# A nanobody against an alpha-glucosidase C-terminal domain

The binder covered a face of β-strands, rich in aromatic and aliphatic side chains and edged by loops and charged residues. This surface belongs to an alpha-glucosidase C-terminal domain-containing protein from *Membranihabitans marinus*.

Target sequence: MQSGSVEVLHVNPDKNLFFFRRFAEEDPGEILVLLNFSNSEQAFEFELARAGRYHAVLTDEDWDLEEGSYSSTIPGSTARVLKRIGE

Starting nanobody: QVQLVESGGGVVQAGGSLRLSCAASGSDFEILIMAWYRQAPGNVRRLVAAIFPADGLTNYEDSVRGRFTISRDNAENTVSLQMNSLKPEDTAIYYCNVISLDRRTNKVDESWGQGTQVTVSS

Backbone model:
């Protein structure tokens, strides 16, 4: 039972960052994934196309996010995963 | 809940090769990311390589690119890390990591293996 599609949102070879989303036919299944394969903290930007409540899987926090541009940082050699859970 | 079992570690001379394997098991889940991390003595656990089962994309941290290859077998639940041209600085405990979607709860979970020691002697 395979489900979901992957869309690459951002690849920055200079920072060795991968940012993509996994989505399915059903609206609430959207998952955002960012991986930093470098050994350094890196800054990144992304466009969030769909507002909603997101669960940050690896830090166990919830966020209410609007559509728009976001800037943040990610520690080296780690990942961030957000799952849209509502709204 | 996904359970992970790693194997394949050991002691090898510099320049040698090892192949790590990680088998994932559980019920009614979808694997989103399979990755290997490593932790050298006195350091934090660091991402080494990842594979994305949906499209088969792979990526690596810079110091292992060209020497390590992450792959997934056709059964979809085993990930391997082929490590060639090993160096003493590759010495670490290697951990398998899986990010999965539990289809019963619609929650995303993170799972870790027990760790397997790789020691590269000069």
């Amino acid at each position: 039972m395979q489900s979901g599609s992957v869309e690459v949102l951002h690849v920055n070879p200079d920072k060795n960052l991968f940012f993509f989303r996994r989505f399915a036919e059903e609206d609430p299944g959207e998952i955002l994934v960012l991986l930093n394969f470098s050994n350094s903290e890196q800054a990144f930007e992304f466009e969030l196309a769909r507002a909603g409540r997101y669960h940050a899987v690896l830090t166990d926090e919830d966020w209410d996010l609007e559509e728009g541009s976001y800037s943040s940082t990610i520690p080296g050699s780690t990942a961030r995963v957000l799952k849209r859970i509502g709204e | 809940q996904v359970q992970l079992v790693e194997s394949g570690g050991g002691v090898v001379q510099a320049g040698g090769s090892l192949r790590l394997s990680c088998a994932a098991s559980g019920s009614d889940f979808e694997i989103l990311i399979m990755a290997w991390y490593r932790q050298a003595p006195g350091n934090v656990r660091r991402l080494v390589a990842a594979i994305f089962p949906a499209d088969g994309l792979t990526n690596y941290e810079d110091s292992v690119r060209g020497r390590f290859t992450i792959s997934r077998d056709n059964a979809e639940n085993t990930v391997s890390l082929q490590m060639n041209s090993l160096k003493p600085e590759d010495t670490a405990i290697y951990y398998c990591n899986v990010i999965s979607l539990d289809r019963r709860t619609n929650k995303v979970d993170e799972s870790w293996g027990q760790g397997t020691q790789v020691t590269v002697s000069s």

Nothing here was measured: the structures were predicted, and each effect came from comparing the modelled interfaces. Numbering runs sequentially along each chain rather than by an antibody scheme, and residues are the binder's unless assigned to the target. Each variant was built on and compared with the running best, initially the starting nanobody.

## Variant 1

Ala50→Trp and Phe52→Val, both in CDR2, were predicted to be strongly deleterious. Ala50 had rested against target Phe37, and Phe52 against target Phe20 and Leu35. The variant could not be placed reliably; tryptophan may have crowded one site while valine underfilled the other.

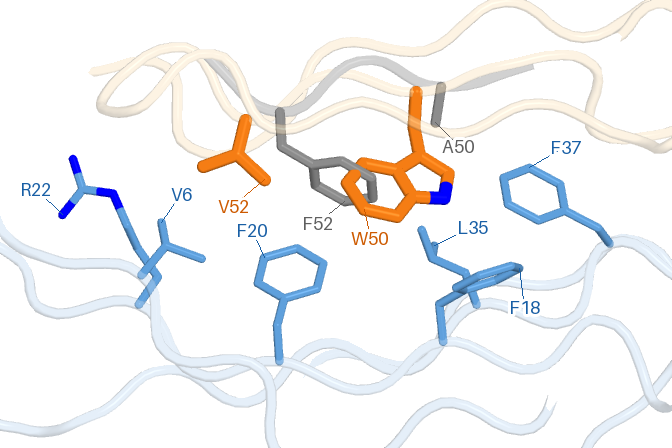
Ala50→Trp and Phe52→Val near target Phe20, Leu35 and Phe37, with old side chains gray, new ones orange and target residues blue. In every panel, a dashed line is a polar contact in that particular model; only those that persist from model to model count as bonds in the text.

## Variant 2

The prediction for Phe52→Tyr in CDR2, with Val108→Ala and Glu110→Asp in CDR3, was deleterious. Tyr52 kept target Phe20 but traded Leu35 for Val6, and Asp110 still met target Leu58. Val108 had reached target Ile31, Val57 and Lys83, whereas alanine reached only Val57, so thinner packing may have contributed.

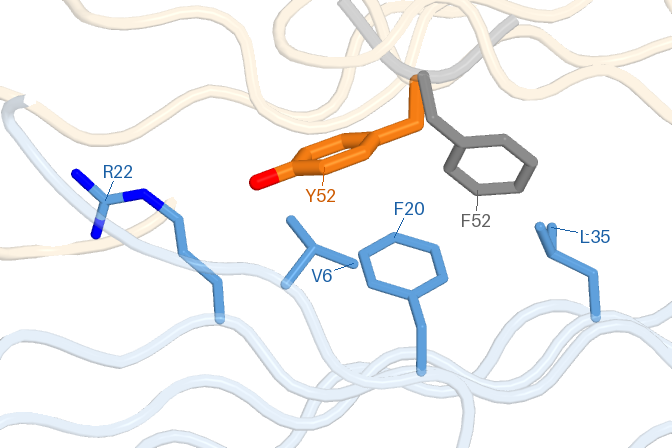
Phe52→Tyr with target Val6, Phe20, Arg22 and Leu35.

## Variant 3

Asn59→Ile in CDR2, with Arg103→Ile and Val108→Asp in CDR3, was predicted to be strongly deleterious. Ile59 lay against target Phe18 and Phe37 but lacked asparagine's hydrogen bond to target Asn16. Position 103 moved from target Met1 to Gly29, and Asp108 found no stable partner. The binder shifted, breaking the salt bridge from Glu30 to target Arg22.

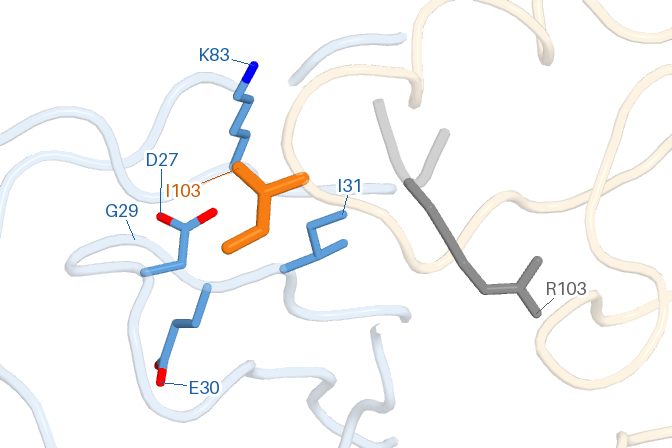
Arg103→Ile near target Asp27, Gly29 and Ile31, with the old binder laid onto the new pose.

## Variant 4

Together, Ala50→Trp and Asn59→Phe in CDR2 and Asn106→Gln in CDR3 were strongly deleterious in the prediction. No dependable pose emerged. Asn106 had only grazed target Lys83, but positions 50 and 59 both bordered target Phe37, where two added rings may not have fitted.

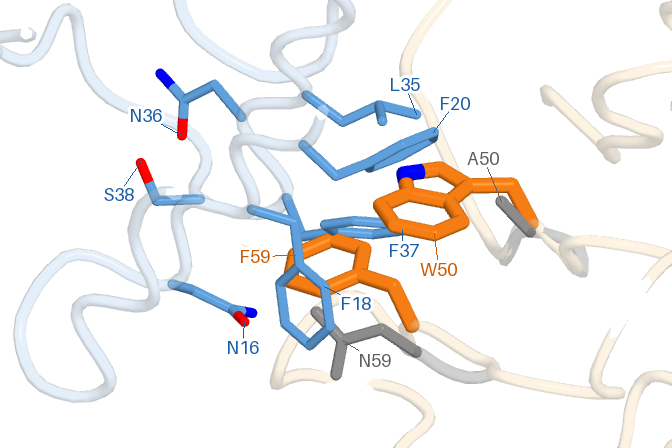
Asn59→Phe and Ala50→Trp near target Asn16, Phe18 and Phe37, with the variant laid onto the earlier pose.

## Variant 5

Glu30→Ala in CDR1, Asn59→Lys in CDR2 and Val108→Phe in CDR3 were predicted to be severely deleterious. The changes removed the groups that paired with target Arg22 and Asn16, and put a ring where valine had met target Ile31, Val57 and Lys83. With the pose uncertain, their effects could not be separated.

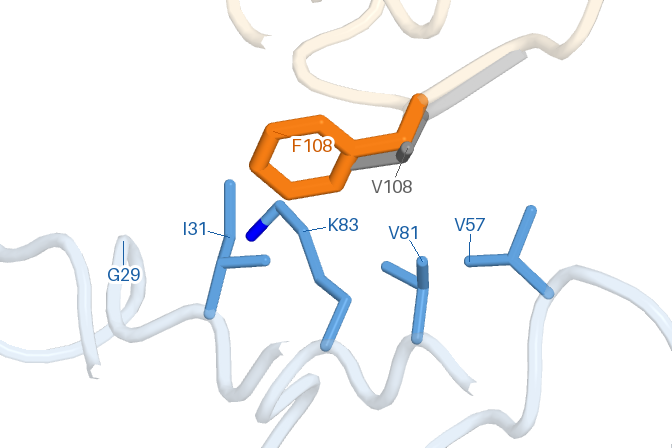
Val108→Phe near target Ile31, Val57 and Lys83, with the variant laid onto the earlier pose.

## Variant 6

Combining Ala50→Trp and Leu57→Met in CDR2 with Arg103→Leu in CDR3 gave a strongly deleterious prediction. Leu57 had merely brushed target Val8, and Arg103 had lain against target Met1. Like both earlier Trp50 variants, this one lacked a reliable pose, suggesting too little room beside target Phe37.

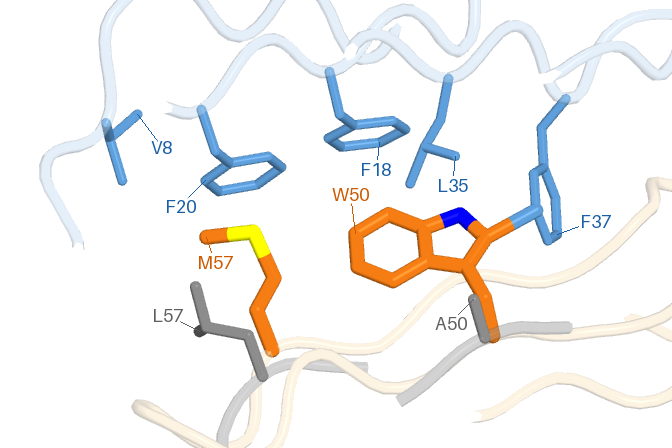
Ala50→Trp and Leu57→Met near target Val8, Phe20 and Phe37.

## Variant 7

Glu30→Leu, Phe52→Val and Ile99→Asp, one in each CDR, were predicted to be highly deleterious. The model found no convincing placement. Plausible costs were losing the charge opposite target Arg22, shrinking the side chain on target Phe20 and Leu35, and bringing a carboxylate near the greasy target Leu58.

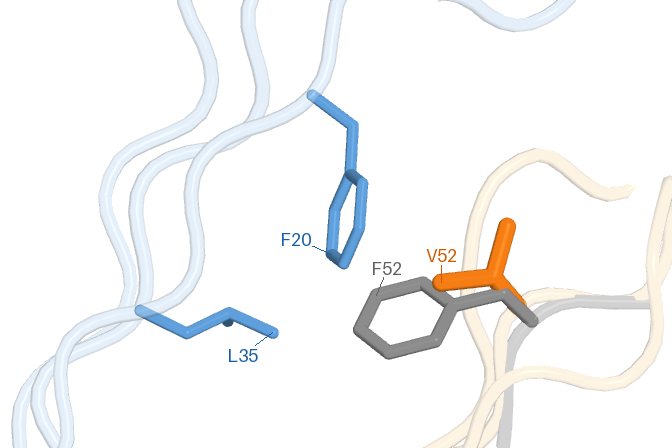
Phe52→Val with target Phe20 and Leu35.

## Variant 8

Phe52→Met and Asn59→Ala in CDR2, plus Leu101→Asn in CDR3, came out as deleterious in the model. Met52 kept target Phe20 and swapped Leu35 for Val33. Ala59 touched target Phe18, Phe20 and Phe37 but gave up the Asn16 bond. The previously peripheral position 101 gained a hydrogen bond to target Lys83, apparently too little to offset packing lost at Leu32, Ile33 and Ala50.

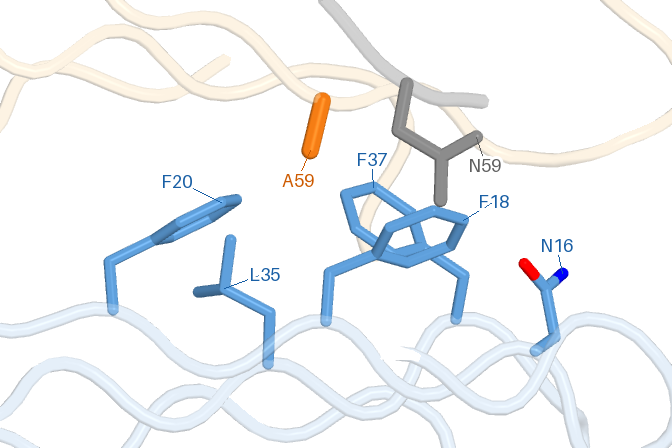
Asn59→Ala with target Asn16, Phe18, Phe20 and Phe37.

## Variant 9

The predicted effect of Ile33→Leu in CDR1, Asn59→Gln in CDR2 and Ile99→Met in CDR3 was strongly deleterious. Leu33 retained target Val33, and Met99 reached target Leu58 and Val81. The longer amide at 59 met target Phe18 and Phe37 but missed Asn16. Ala50 also left target Phe37, and Phe52 left target Phe20 and Leu35, perhaps loosening the hydrophobic center.

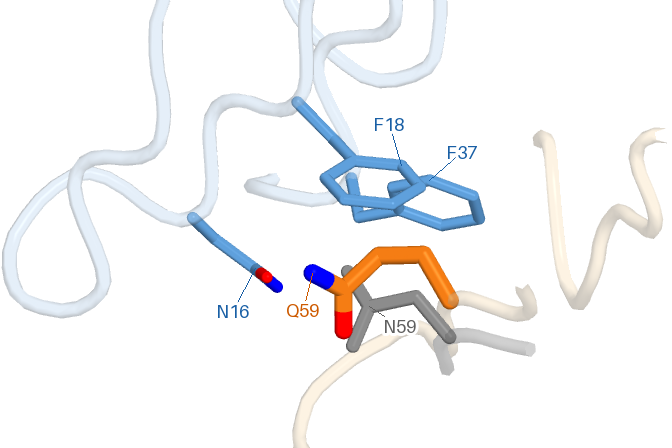
Asn59→Gln with target Asn16, Phe18 and Phe37.

## Variant 10

Ile33→Leu in CDR1, Asn59→Met in CDR2 and Glu110→Ala in CDR3 were predicted to be beneficial, and all were carried forward. Met59 gave up the bond to target Asn16 but spread across target Phe18, Leu35 and Phe37, a surface that plausibly suits a flexible, nonpolar chain. Leu33 and Ala110 made only glancing contacts, less than their predecessors. Elsewhere, framework Arg46 gained a hydrogen bond to target Ser77, and Leu57 reached target Phe20.

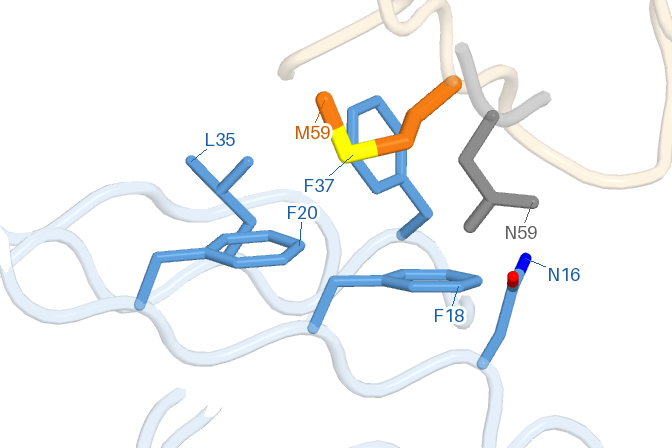
Asn59→Met with target Asn16, Phe18, Leu35 and Phe37.

## Variant 11

Within CDR2, Phe52→Leu and Leu57→Phe were predicted to be beneficial, giving a new running best. Leu52 kept target Phe20 while releasing Val33, and Phe57 added target Phe18 to the Phe20 contact that leucine had made. The ring may have been better placed at 57, where it met both phenylalanines, though neither change was tried alone.

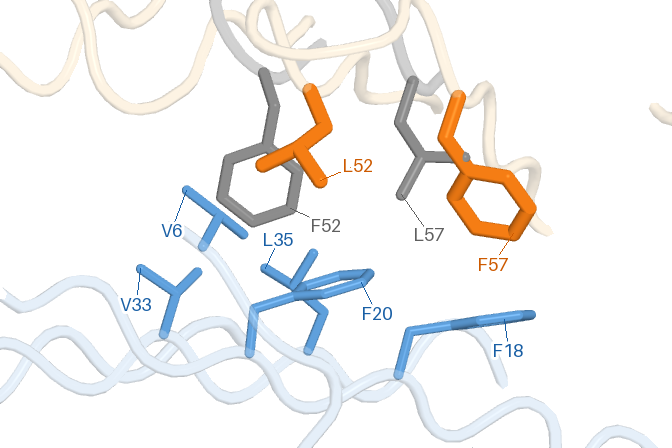
Phe52→Leu and Leu57→Phe with target Phe18, Phe20 and Val33.

## Variant 12

Two CDR3 changes, Asn97→Arg and Leu101→Phe, were predicted to be strongly deleterious. The pose became uncertain. Asn97 had made no lasting contact and Leu101 had only skimmed target Arg22 and Asp27, so the old contacts did not explain the result.

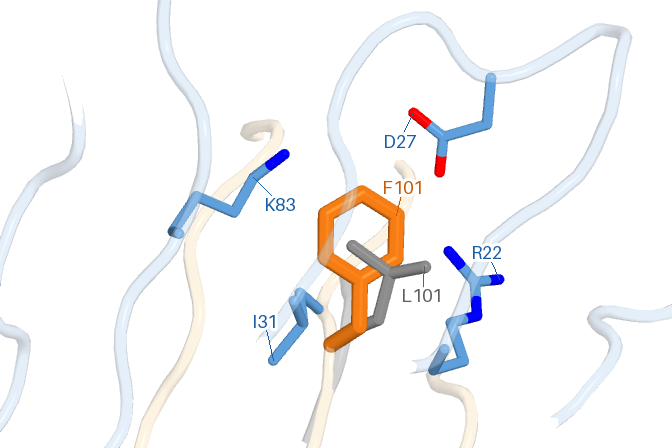
Leu101→Phe near target Arg22, Asp27, Ile31 and Lys83.

## Variant 13

Leu33→Asn in CDR1 and Met59→Gln in CDR2 drew a strongly deleterious prediction. Position 33 lost its hold on target Leu35. Met59 had by then covered target Phe18, Phe20, Leu35 and Phe37, of which glutamine kept only Phe37. Both amides probably sacrificed nonpolar packing without earning a hydrogen bond in return.

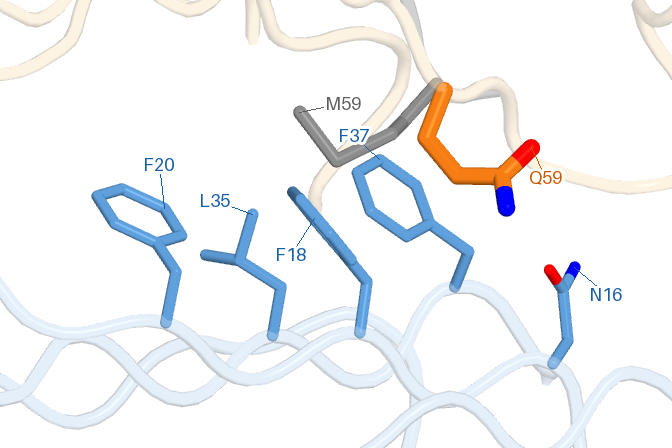
Met59→Gln with target Phe18, Phe20, Leu35 and Phe37.

## Variant 14

In CDR3, Leu101→Tyr and Val108→Asp were predicted to be deleterious. Tyr101 settled against target Asp27. Asp108 formed a salt bridge with target Lys83, but lost target Val57 and sat close to the negative Asp27, where repulsion may have offset the new ion pair.

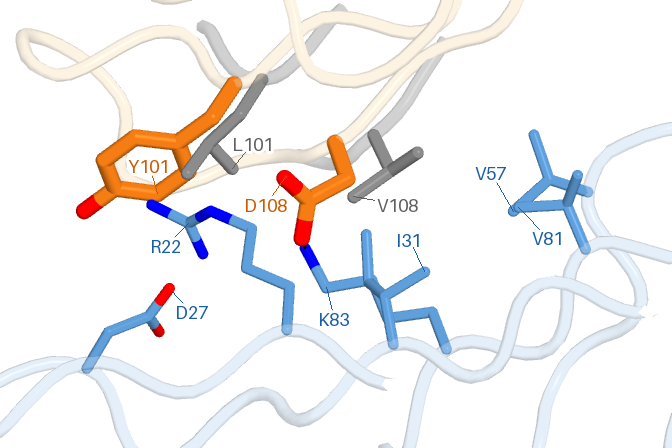
Val108→Asp and Leu101→Tyr with target Asp27, Ile31, Val57 and Lys83.

## Variant 15

Ala50→Met and Leu52→Phe in CDR2, with Leu101→Trp in CDR3, were deleterious by prediction. Position 50 moved from target Phe37 to Leu35, while Leu33 and framework Leu47 both lost that leucine, as if displaced by the longer methionine. Phe52 stayed on target Phe20, and Trp101 gained target Asp27 and Pro28 at the rim.

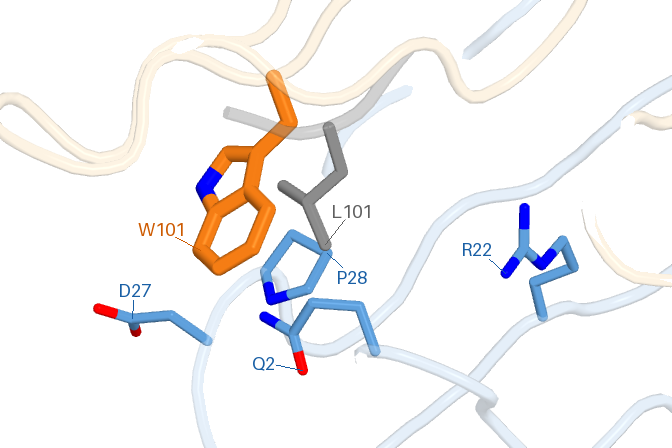
Leu101→Trp with target Arg22, Asp27 and Pro28.

## Variant 16

Leu33→Gln in CDR1 and Phe57→Tyr in CDR2 were predicted to be severely deleterious. Gln33 only grazed target Leu35, where leucine had packed, and Tyr57 kept target Phe20 but lost Phe18. Ala50 and Glu61 also came off target Phe37. The added polar groups probably matched this oily patch poorly.

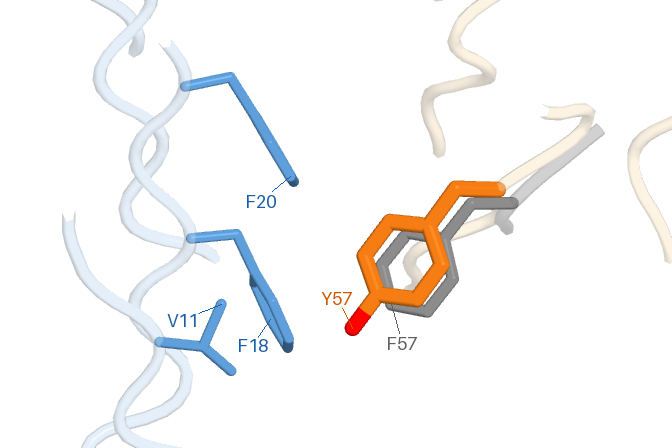
Phe57→Tyr with target Val11, Phe18 and Phe20.

## Variant 17

For Glu30→Lys in CDR1 and Val108→Tyr in CDR3, the prediction was strongly deleterious. Lysine replaced the salt bridge to target Arg22 with a likely repulsion between positive charges. Tyr108 kept target Ile31 and Lys83 but lost Val57, and Leu33 slipped off target Leu35.

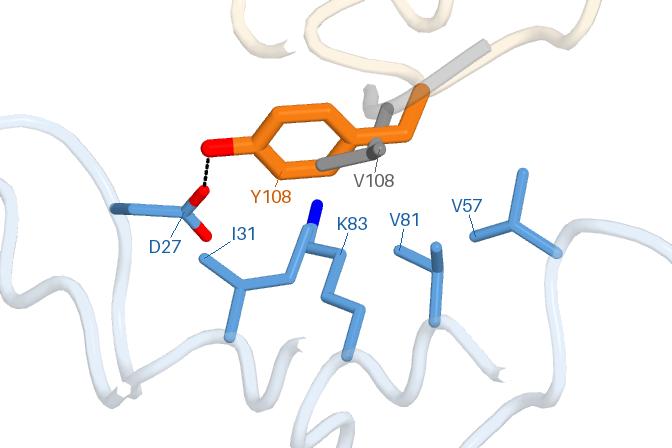
Val108→Tyr with target Ile31, Val57 and Lys83.

## Variant 18

Asp55→Asn and Met59→Asn in CDR2, with Val108→Thr in CDR3, were predicted to be beneficial and entered the running best. Previously unengaged, position 55 now lay against target Val6. Asn59 covered less than methionine but restored the hydrogen bond to target Asn16 while touching Phe18 and Phe37. Thr108 gave up target Ile31 and Val57 and hydrogen-bonded to Lys83, perhaps suiting this site by being polar but uncharged.

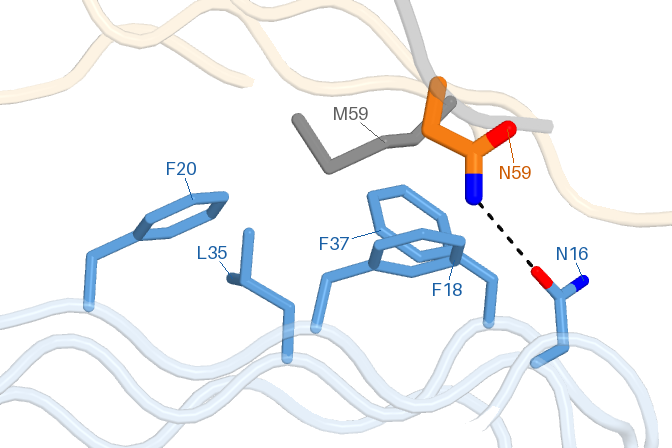
Met59→Asn with target Asn16, Phe18 and Phe37.

## Variant 19

Leu52→Val and Gly56→Asn in CDR2, with Asp109→Trp in CDR3, were predicted to be deleterious. Val52 kept target Phe20 but lost Val6, position 56 lost its faint touch on target Gln2, and Trp109, like aspartate, only brushed target Val57. The binder shifted, and new Leu101 contacts apparently failed to compensate for Glu30 losing target Ser3 and Arg22.

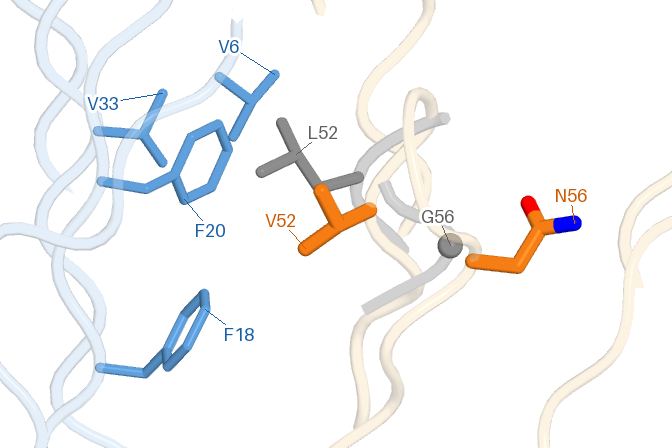
Leu52→Val and Gly56→Asn near target Val6, Phe18 and Phe20.

## What this target wants from a binder

Variant 18 was the best design overall, with a confidently modelled interface predicted to be far better than the starting one. It carried Ile33→Leu, Phe52→Leu, Asp55→Asn, Leu57→Phe, Val108→Thr and Glu110→Ala.

Final nanobody: QVQLVESGGGVVQAGGSLRLSCAASGSDFEILLMAWYRQAPGNVRRLVAAILPANGFTNYEDSVRGRFTISRDNAENTVSLQMNSLKPEDTAIYYCNVISLDRRTNKTDASWGQGTQVTVSS

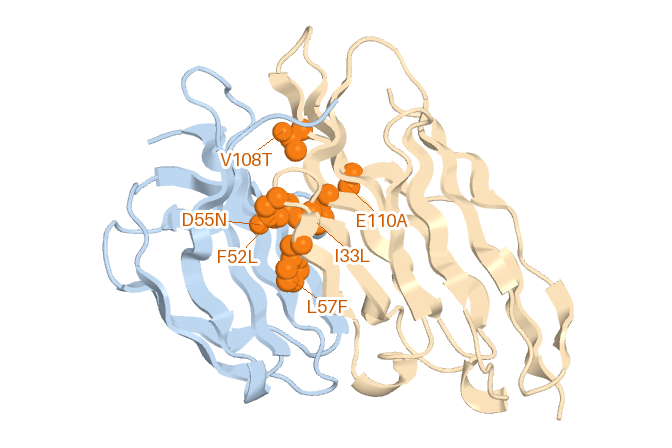
The final complex, with the target pale blue, the binder pale orange and side chains that differ from the start as orange spheres.

The predictions favored nonpolar cover for target Phe18, Phe20, Val33 and Phe37: leucine at binder positions 33 and 52, phenylalanine at 57 and a small alanine at 50. Position 59 accommodated either methionine for packing or asparagine for bonding to target Asn16. Framework Arg46 and Leu47 held target Ser77, and Ile99 covered target Leu58 and Val81.

At the rim, the models favored Glu30 opposite target Arg22 and a compact, uncharged, β-branched residue at 108, with threonine able to bond to target Lys83.

Changes always came in groups, so individual assignments remain inferences. With that caveat, the predictions argued against bulk at 50, valine at 52, amides at 33, glutamine at 59, aromatics at 101, aspartate or rings at 108, and any loss of the negative charge at 30.